# Side-chain choices in a minibinder against formylmethanofuran dehydrogenase subunit D

The starting design was a 64-residue minibinder that laid its second and third helices against a largely helical surface of formylmethanofuran dehydrogenase subunit D from *Candidatus* Methanoliparales. All structures and binding changes described here are computational predictions, not experimental observations.

Target sequence: MKREVKLITGRTLDQGRFIEHKHSDGYLNAAAICRINPRLMKDIGIDEGGGVKVITDVADVVVRAVGDDNIGEEMIFVPMGPWANFVLGMDVGMAGMPSFKGVNAKIESTDEKTPKMEELMKRYMI

Starting binder sequence: SEERRRLEERLMRQVDEVIAGFSEKNQRNVRMFLGKGLVEFQDEDHAEIEEIFRELFEALRKEQ

Structure prediction before any mutation:
């Protein structure tokens, strides 16, 4: 079931975030997520840590759901990084504006796996 | 930070060497992917960033 949302991207919501990483999989866990209000997750059948397909007019990408009561019920937050930029496309760089304006997107639950950095990099190439 | 910027510049020079044989469009796309990928590591371990890039360089070389 696809749900229309506003996609917000930006740096982490907390100031000065430090995350311990071992390999590129650690970066994946930190950047390839989607913060979603738990009520919205329940409405569309997304479990904590489950796959979320984020769909824009440009592309789609799968990220992992992280419940966050601070996120509004009609929006999602994806950290600034390669996964968010992939679905935003070149418009992000050309817009030059802060990401708080939001972008129209659709989301749905999926069993598809989040692409690792190598797979995502290949998707950037044509 | 200045150390972070120097690391990024060094890594991007290495990227230029690895992707020199790619089309100009794909060179641009790879640089855009890698530049944005570093944004989320505030105050992060430079060794971890280097390991991520080493894995990506291996993947890029396979695409040639």
């Amino acid at each position: 079931m696809k749900r229309e949302v506003k996609l917000i991207t930006g740096r982490t919501l907390d100031q000065g975030r430090f995350i311990e990483h071992k390999h590129s999989d650690g970066y994946l866990n930190a950047a390839a997520i989607c913060r979603i209000n738990p009520r919205l997750m329940k409405d569309i059948g997304i479990d904590e840590g489950g796959g979320v397909k984020v769909i824009t007019d440009v592309a789609d990408v799968v990220v992992r759901a992280v419940g966050d009561d601070n996120i509004g019920e009609e929006m999602i937050f994806v950290p600034m990084g390669p996964w968010a930029n992939f679905v935003l496309g070149m418009d992000v760089g050309m817009a030059g504006m802060p990401s708080f304006k939001g972008v129209n997107a659709k989301i749905e639950s999926t069993d598809e796996k989040t692409p690792k950095m190598e797979e995502l990099m290949k998707r950037y190439m044509i | 930070s200045e150390e972070r910027r120097r690391l990024e510049e060094r890594l991007m020079r290495q990227v230029d060497e690895v992707i020199a044989g790619f089309s100009e469009k794909n060179q641009r796309n790879v640089r855009m992917f890698l530049g944005k990928g570093l944004v989320e590591f505030q105050d992060e371990d430079h060794a971890e960033i280097e390991e991520i890039f080493r894995e990506l360089f291996e993947a890029l070389r396979k695409e040639q």

On binder helix 2, Phe33 sat among the target's Pro82, Met117, Leu120, Met121 and Tyr124, while Leu56 and Leu60 joined the same hydrophobic patch from helix 3. To one side, binder Phe22, Asn26 and Val30 gathered around target Met125. Elsewhere, binder Phe41 and Ile52 met target Tyr27, and binder Glu63 formed a salt bridge with target Lys122.

Each mutant was made from, and compared with, the best design so far, called the incumbent.

## F22M

F22M gave a predicted loss of affinity. Phe22, in a binder loop, had rested against target Met125, and the mutant could not be placed reliably on the target. Methionine is also hydrophobic, so the loss may reflect a need for the ring's flat, rigid shape.

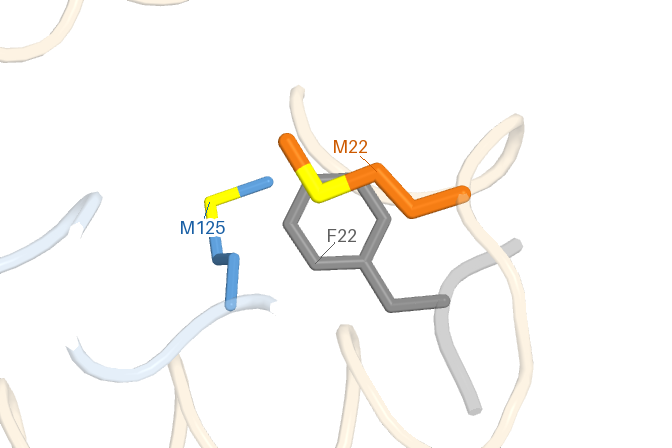
F22M beside target Met125, with the old side chain in gray, the new one in orange and target residues in blue. Here and below, any dashes link polar atoms that lie close in one sampled model; a bond that most other predictions lack is treated as absent in the text.

## K25F

Predicted affinity fell with K25F. Binder Lys25, on helix 2, had leaned on target Ile126, as lysine's hydrocarbon stem allows. No dependable binding geometry emerged for the mutant, though a bulky ring may simply have fitted this spot poorly.

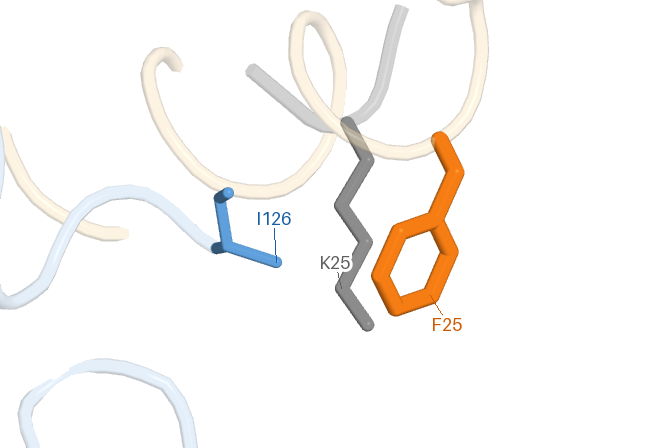
K25F beside target Ile126.

## F33Y

F33Y was computed to be unfavorable. Binder Phe33 had occupied the hydrophobic patch around target Met117 and Met121, and the mutant's placement was uncertain. Tyrosine adds only a hydroxyl, which suggests that the patch lacked either room or a hydrogen-bond partner for it.

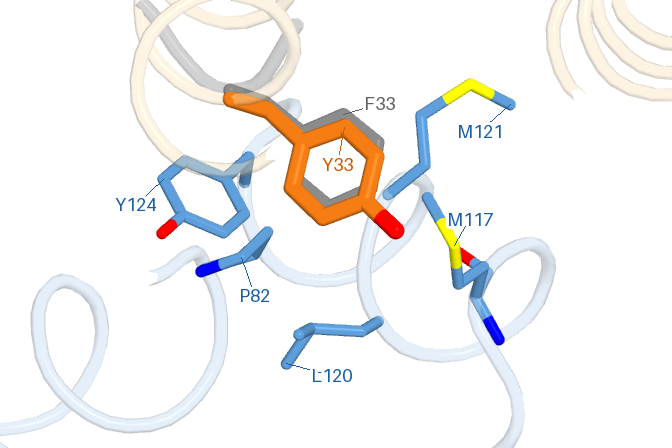
F33Y laid onto the earlier design's pose, among target Pro82, Met117, Leu120, Met121 and Tyr124.

## F33L and E40Y

Together, F33L and E40Y produced a predicted loss. Leucine offered less surface than Phe33 to the target's hydrophobic patch, while tyrosine put a ring where binder Glu40 had met target Met80. With no trustworthy model of the complex and neither mutation tested alone, the cost could not be assigned.

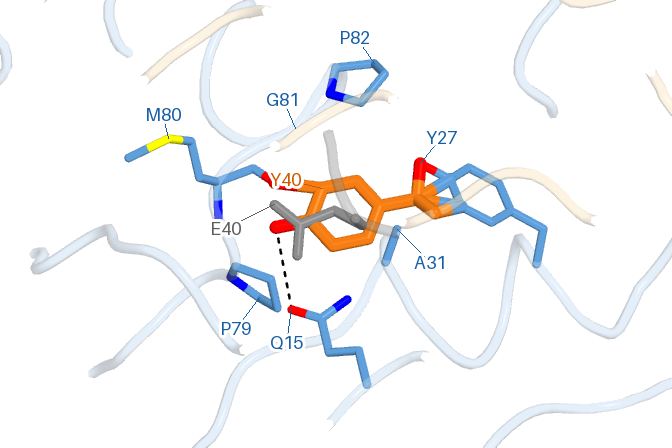
E40Y with nearby target residues, including Tyr27, Met80, Gly81 and Pro82.

## K25I

K25I left predicted affinity about the same. Isoleucine lay against target Ile126 just as lysine had, suggesting that this contact did not require a charge. Elsewhere, binder Glu40 gained contact with target Gly81, while binder Glu55 came close to the like-charged target Glu118. The mutation was not kept.

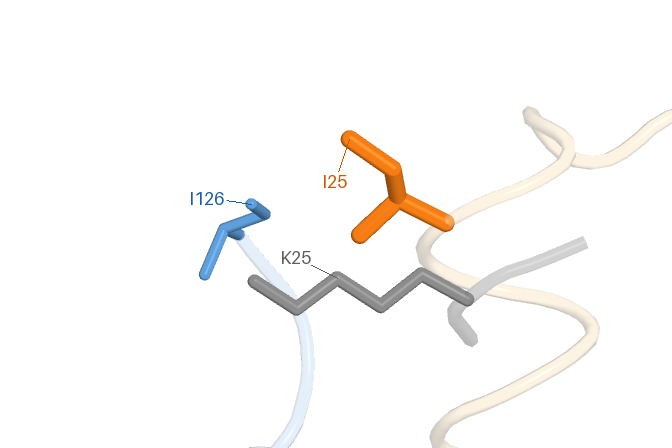
K25I beside target Ile126.

## L56I

With L56I, predicted affinity fell. Leu56, on binder helix 3, had nestled against target Met117 and Met121, and the mutant had no well-defined binding mode. Isoleucine matches leucine in size but branches closer to the backbone, which may have suited the helix or the packing less well.

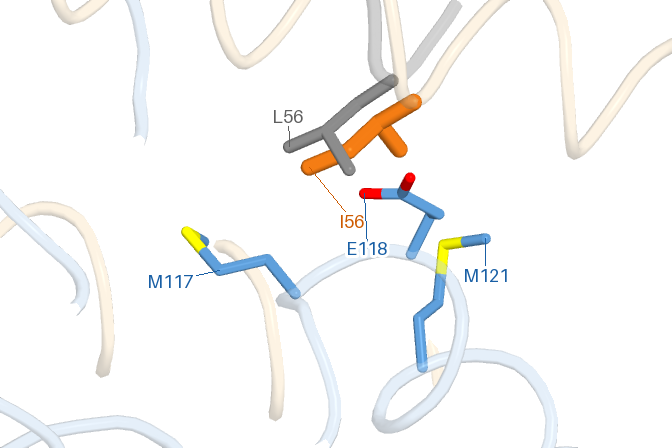
L56I with target Met117, Glu118 and Met121.

## F41A

F41A brought a predicted loss. Phe41, on binder helix 2, had packed against target Tyr27. Cutting the side chain back to a methyl group probably removed useful hydrophobic surface, although the modelled complex was too uncertain to confirm this.

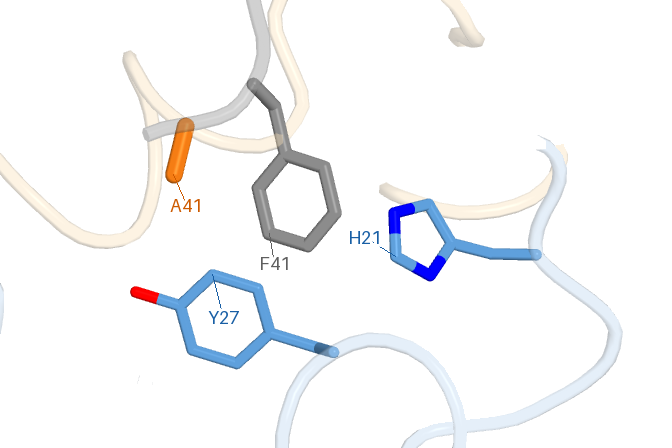
F41A laid onto the earlier design's pose, near target His21 and Tyr27.

## N26F and E40Y

The combination of N26F and E40Y was computed to be unfavorable. Binder Asn26 had touched target Met125 and hydrogen-bonded to the backbone of Ile126, a bond that a phenylalanine side chain cannot make. Tyrosine in place of Glu40, beside target Met80, could also have been responsible, and there was no reliable pose to help decide.

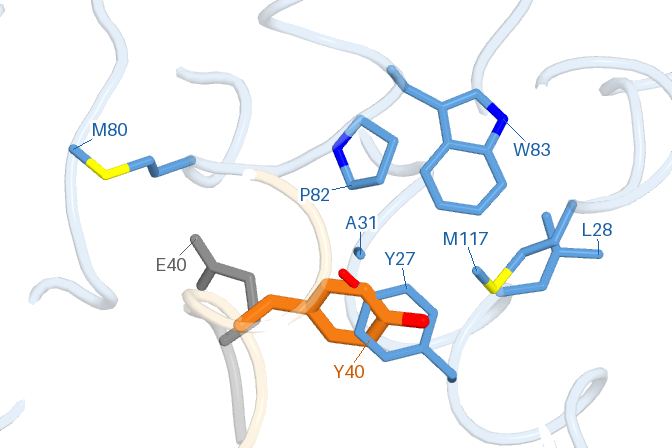
E40Y laid onto the earlier design's pose, with target residues including Tyr27, Met80, Pro82 and Trp83.

## F33Y and E48S

Pairing F33Y with E48S gave a predicted loss. Binder Glu48 had hydrogen-bonded to the backbone of target Lys22, which a shorter serine might not reach, but the mutant's contacts could not be established. F33Y had been unfavorable alone, so the result showed only that E48S did not rescue it. The starting design remained the incumbent.

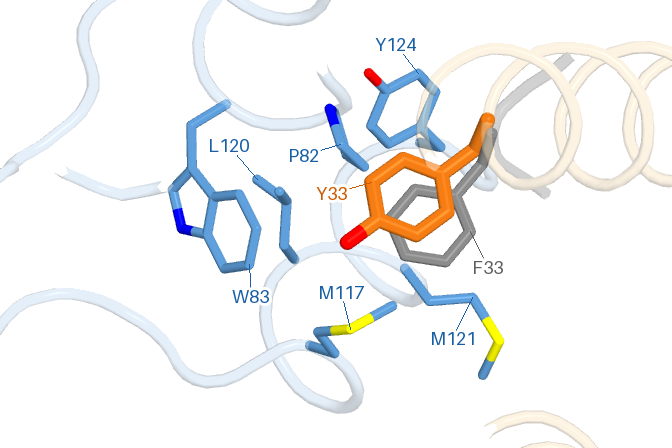
F33Y laid onto the earlier design's pose, with target residues including Pro82, Trp83, Met121 and Tyr124.

## V30L and E40D

Predicted affinity rose with V30L and E40D, and this mutant became the incumbent. On binder helix 2, Leu30 kept valine's contact with target Met125 and also reached Met121, whereas the shortened Asp40 only grazed target Met80. Fuller packing against the methionines is a plausible explanation, but neither mutation was tested separately.

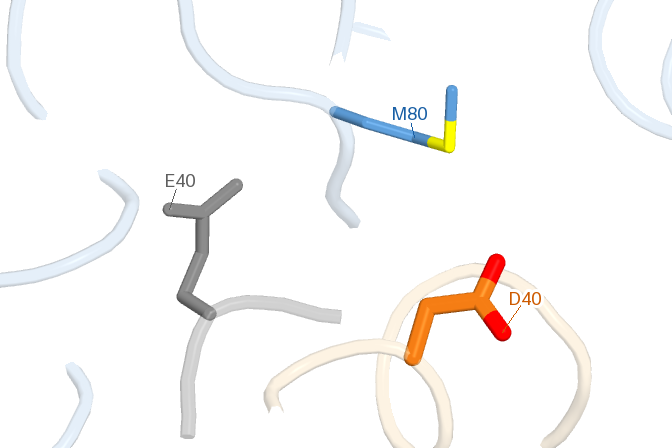
E40D beside target Met80, with the old binder laid onto the new pose.

## E44V

E44V was computed to be favorable and was carried forward. Glu44, in a binder loop, had made no lasting contact with the target. Valine settled against target Tyr27, plausibly giving its ring a compact nonpolar partner.

The binder also shifted. Its Phe33 and Lys36 gained contact with target Met90, and its Asp40 with target Gly81. Meanwhile, Phe33 left target Leu120, and binder Leu38 left target Tyr27 and Met117. The benefit may therefore have come partly from the new seating.

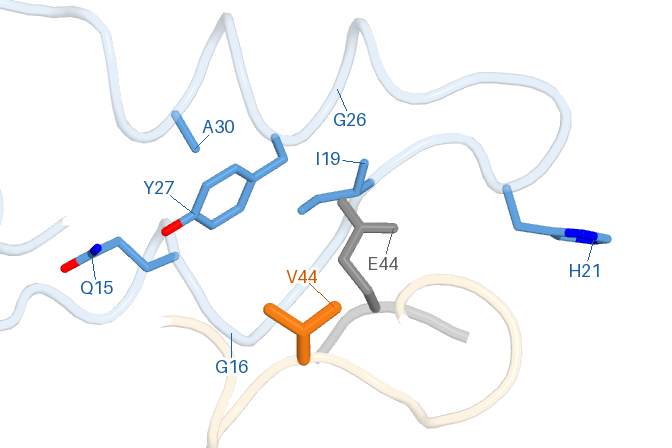
E44V with target residues including Ile19, His21, Gly26 and Tyr27.

## E48M

E48M was computed to be roughly neutral and was not retained. Glu48, on binder helix 3, had only brushed target Ile19, Glu20, His23 and Tyr27 in the incumbent. Methionine packed against target His23 and Ser24, and binder Met32 picked up target Met94. The added contacts brought no clear benefit, perhaps because histidine and serine offer little hydrophobic surface.

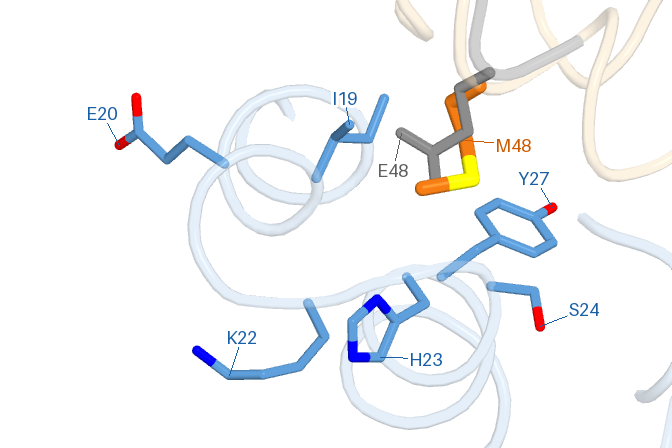
E48M with target residues including Ile19, His23, Ser24 and Tyr27.

## D45P

D45P yielded a predicted gain and joined the incumbent. Binder Asp45 had lacked a stable target partner, whereas proline rested on target Tyr27. Binder Glu48 also gained a hydrogen bond to the backbone of target Ser24. Because proline restricts backbone motion, it may have steadied the loop as well as adding nonpolar contact.

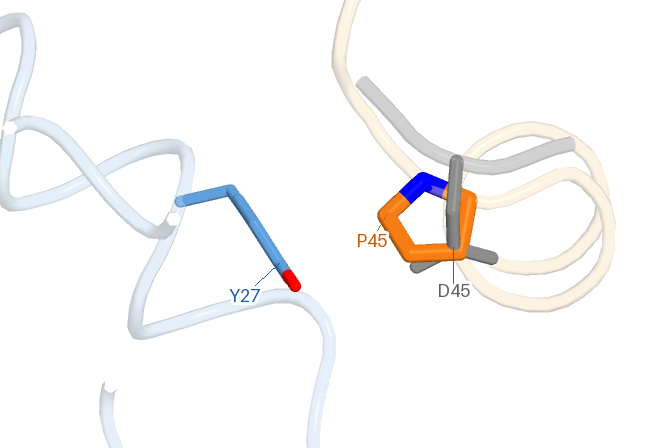
D45P beside target Tyr27.

## K25I in a different background

Repeated on the current incumbent, K25I again left predicted affinity essentially unchanged. Binder Lys25 had lain against target Ile126, which isoleucine now only skimmed. Close packing here seemed to matter little, and lysine stayed.

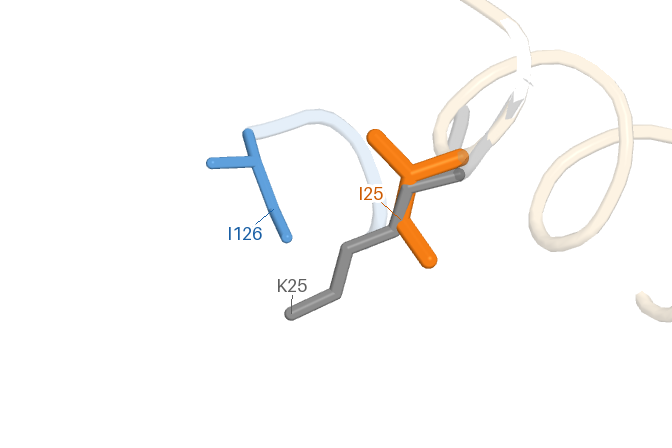
K25I next to target Ile126.

## F41M

Predicted affinity rose with F41M, making this mutant the incumbent. By now binder Phe41 had been contacting target Leu28, Pro82 and Met117. Methionine kept Met117 and exchanged the others for Tyr27. Binder Glu48 moved its hydrogen bond from the backbone of target Ser24 to that of Tyr27, and binder Lys36 lost contact with target Asn85.

Given the earlier loss with alanine, albeit in another background, position 41 appeared to need a sizable hydrophobic group, with a flexible chain perhaps fitting better than a ring.

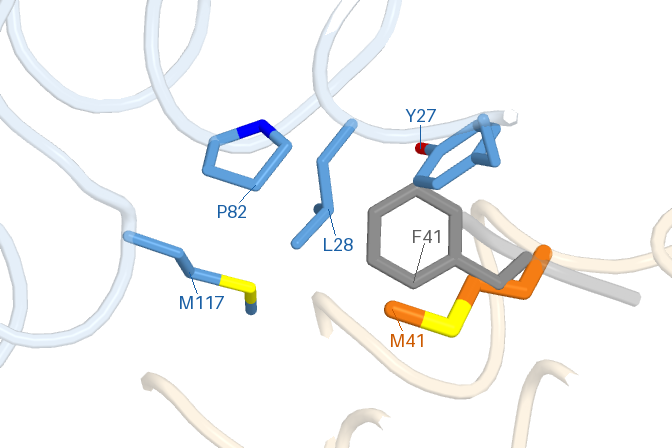
F41M among target Tyr27, Leu28, Pro82 and Met117.

## F22Y and A59M

F22Y with A59M was computed to be unfavorable, and the incumbent stood. Binder Tyr22 preserved the contact with target Met125. On helix 3, Met59 kept alanine's contact with target Glu118 and extended to Met121 and Lys122, while binder Leu34 also reached target Met121. These contacts did not explain the loss, and neither mutation could be singled out.

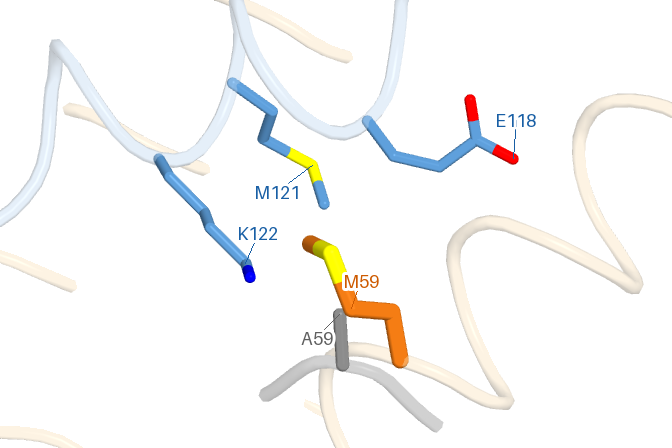
A59M with target Glu118, Met121 and Lys122.

## V30L, E40D, F41M, E44V and D45P together

The best design overall carried these five mutations. It showed a large predicted gain over the starting design, and its interface was modelled with confidence.

Final binder sequence: SEERRRLEERLMRQVDEVIAGFSEKNQRNLRMFLGKGLVDMQDVPHAEIEEIFRELFEALRKEQ

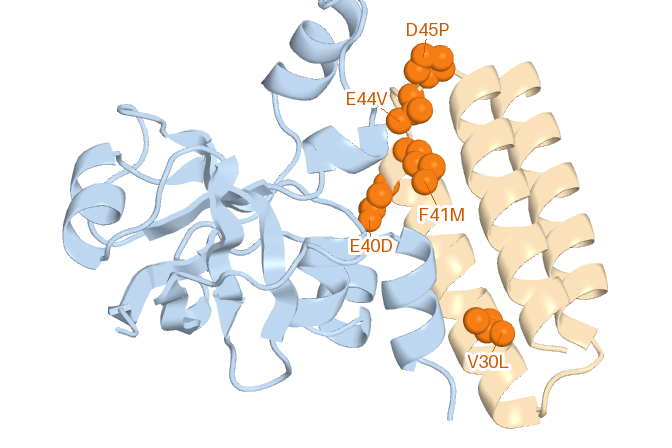
The whole final complex, with the target in pale blue, the binder in pale orange and side chains that differ from the start as orange spheres.

## What the target wants from a binder

The predictions favored closely fitted hydrophobic side chains over target Met117, Met121 and Met125. Binder Phe33 lay at the center, supported by Phe22 and leucines at 30, 56 and 60, although Leu30 was tested only alongside Asp40. Around target Tyr27, they favored methionine at binder position 41, with valine and proline replacing the acidic loop residues at 44 and 45. Pro45 was not among the final model's contacts, so its value may lie in shaping the loop.

Polar contacts bordered this packing in the final model. Binder Asn26, Asn29 and Glu48 hydrogen-bonded to the target backbone at Ile126, Tyr124 and Tyr27, respectively. Binder Asp40 bonded to target Asn85, and binder Glu63 paired with target Lys122. Some peripheral positions were tolerant, with 48 accepting methionine and 25 accepting isoleucine.

The predictions argued against tyrosine at binder position 33, methionine at 22, phenylalanine at 25, alanine at 41 and isoleucine at 56. Tyrosine at 40 and the F22Y and A59M pair remained suspect, but only on the evidence of double mutants. Overall, the predictions favored nonpolar side chains shaped for their particular sites, and extra contacts alone did not ensure a gain.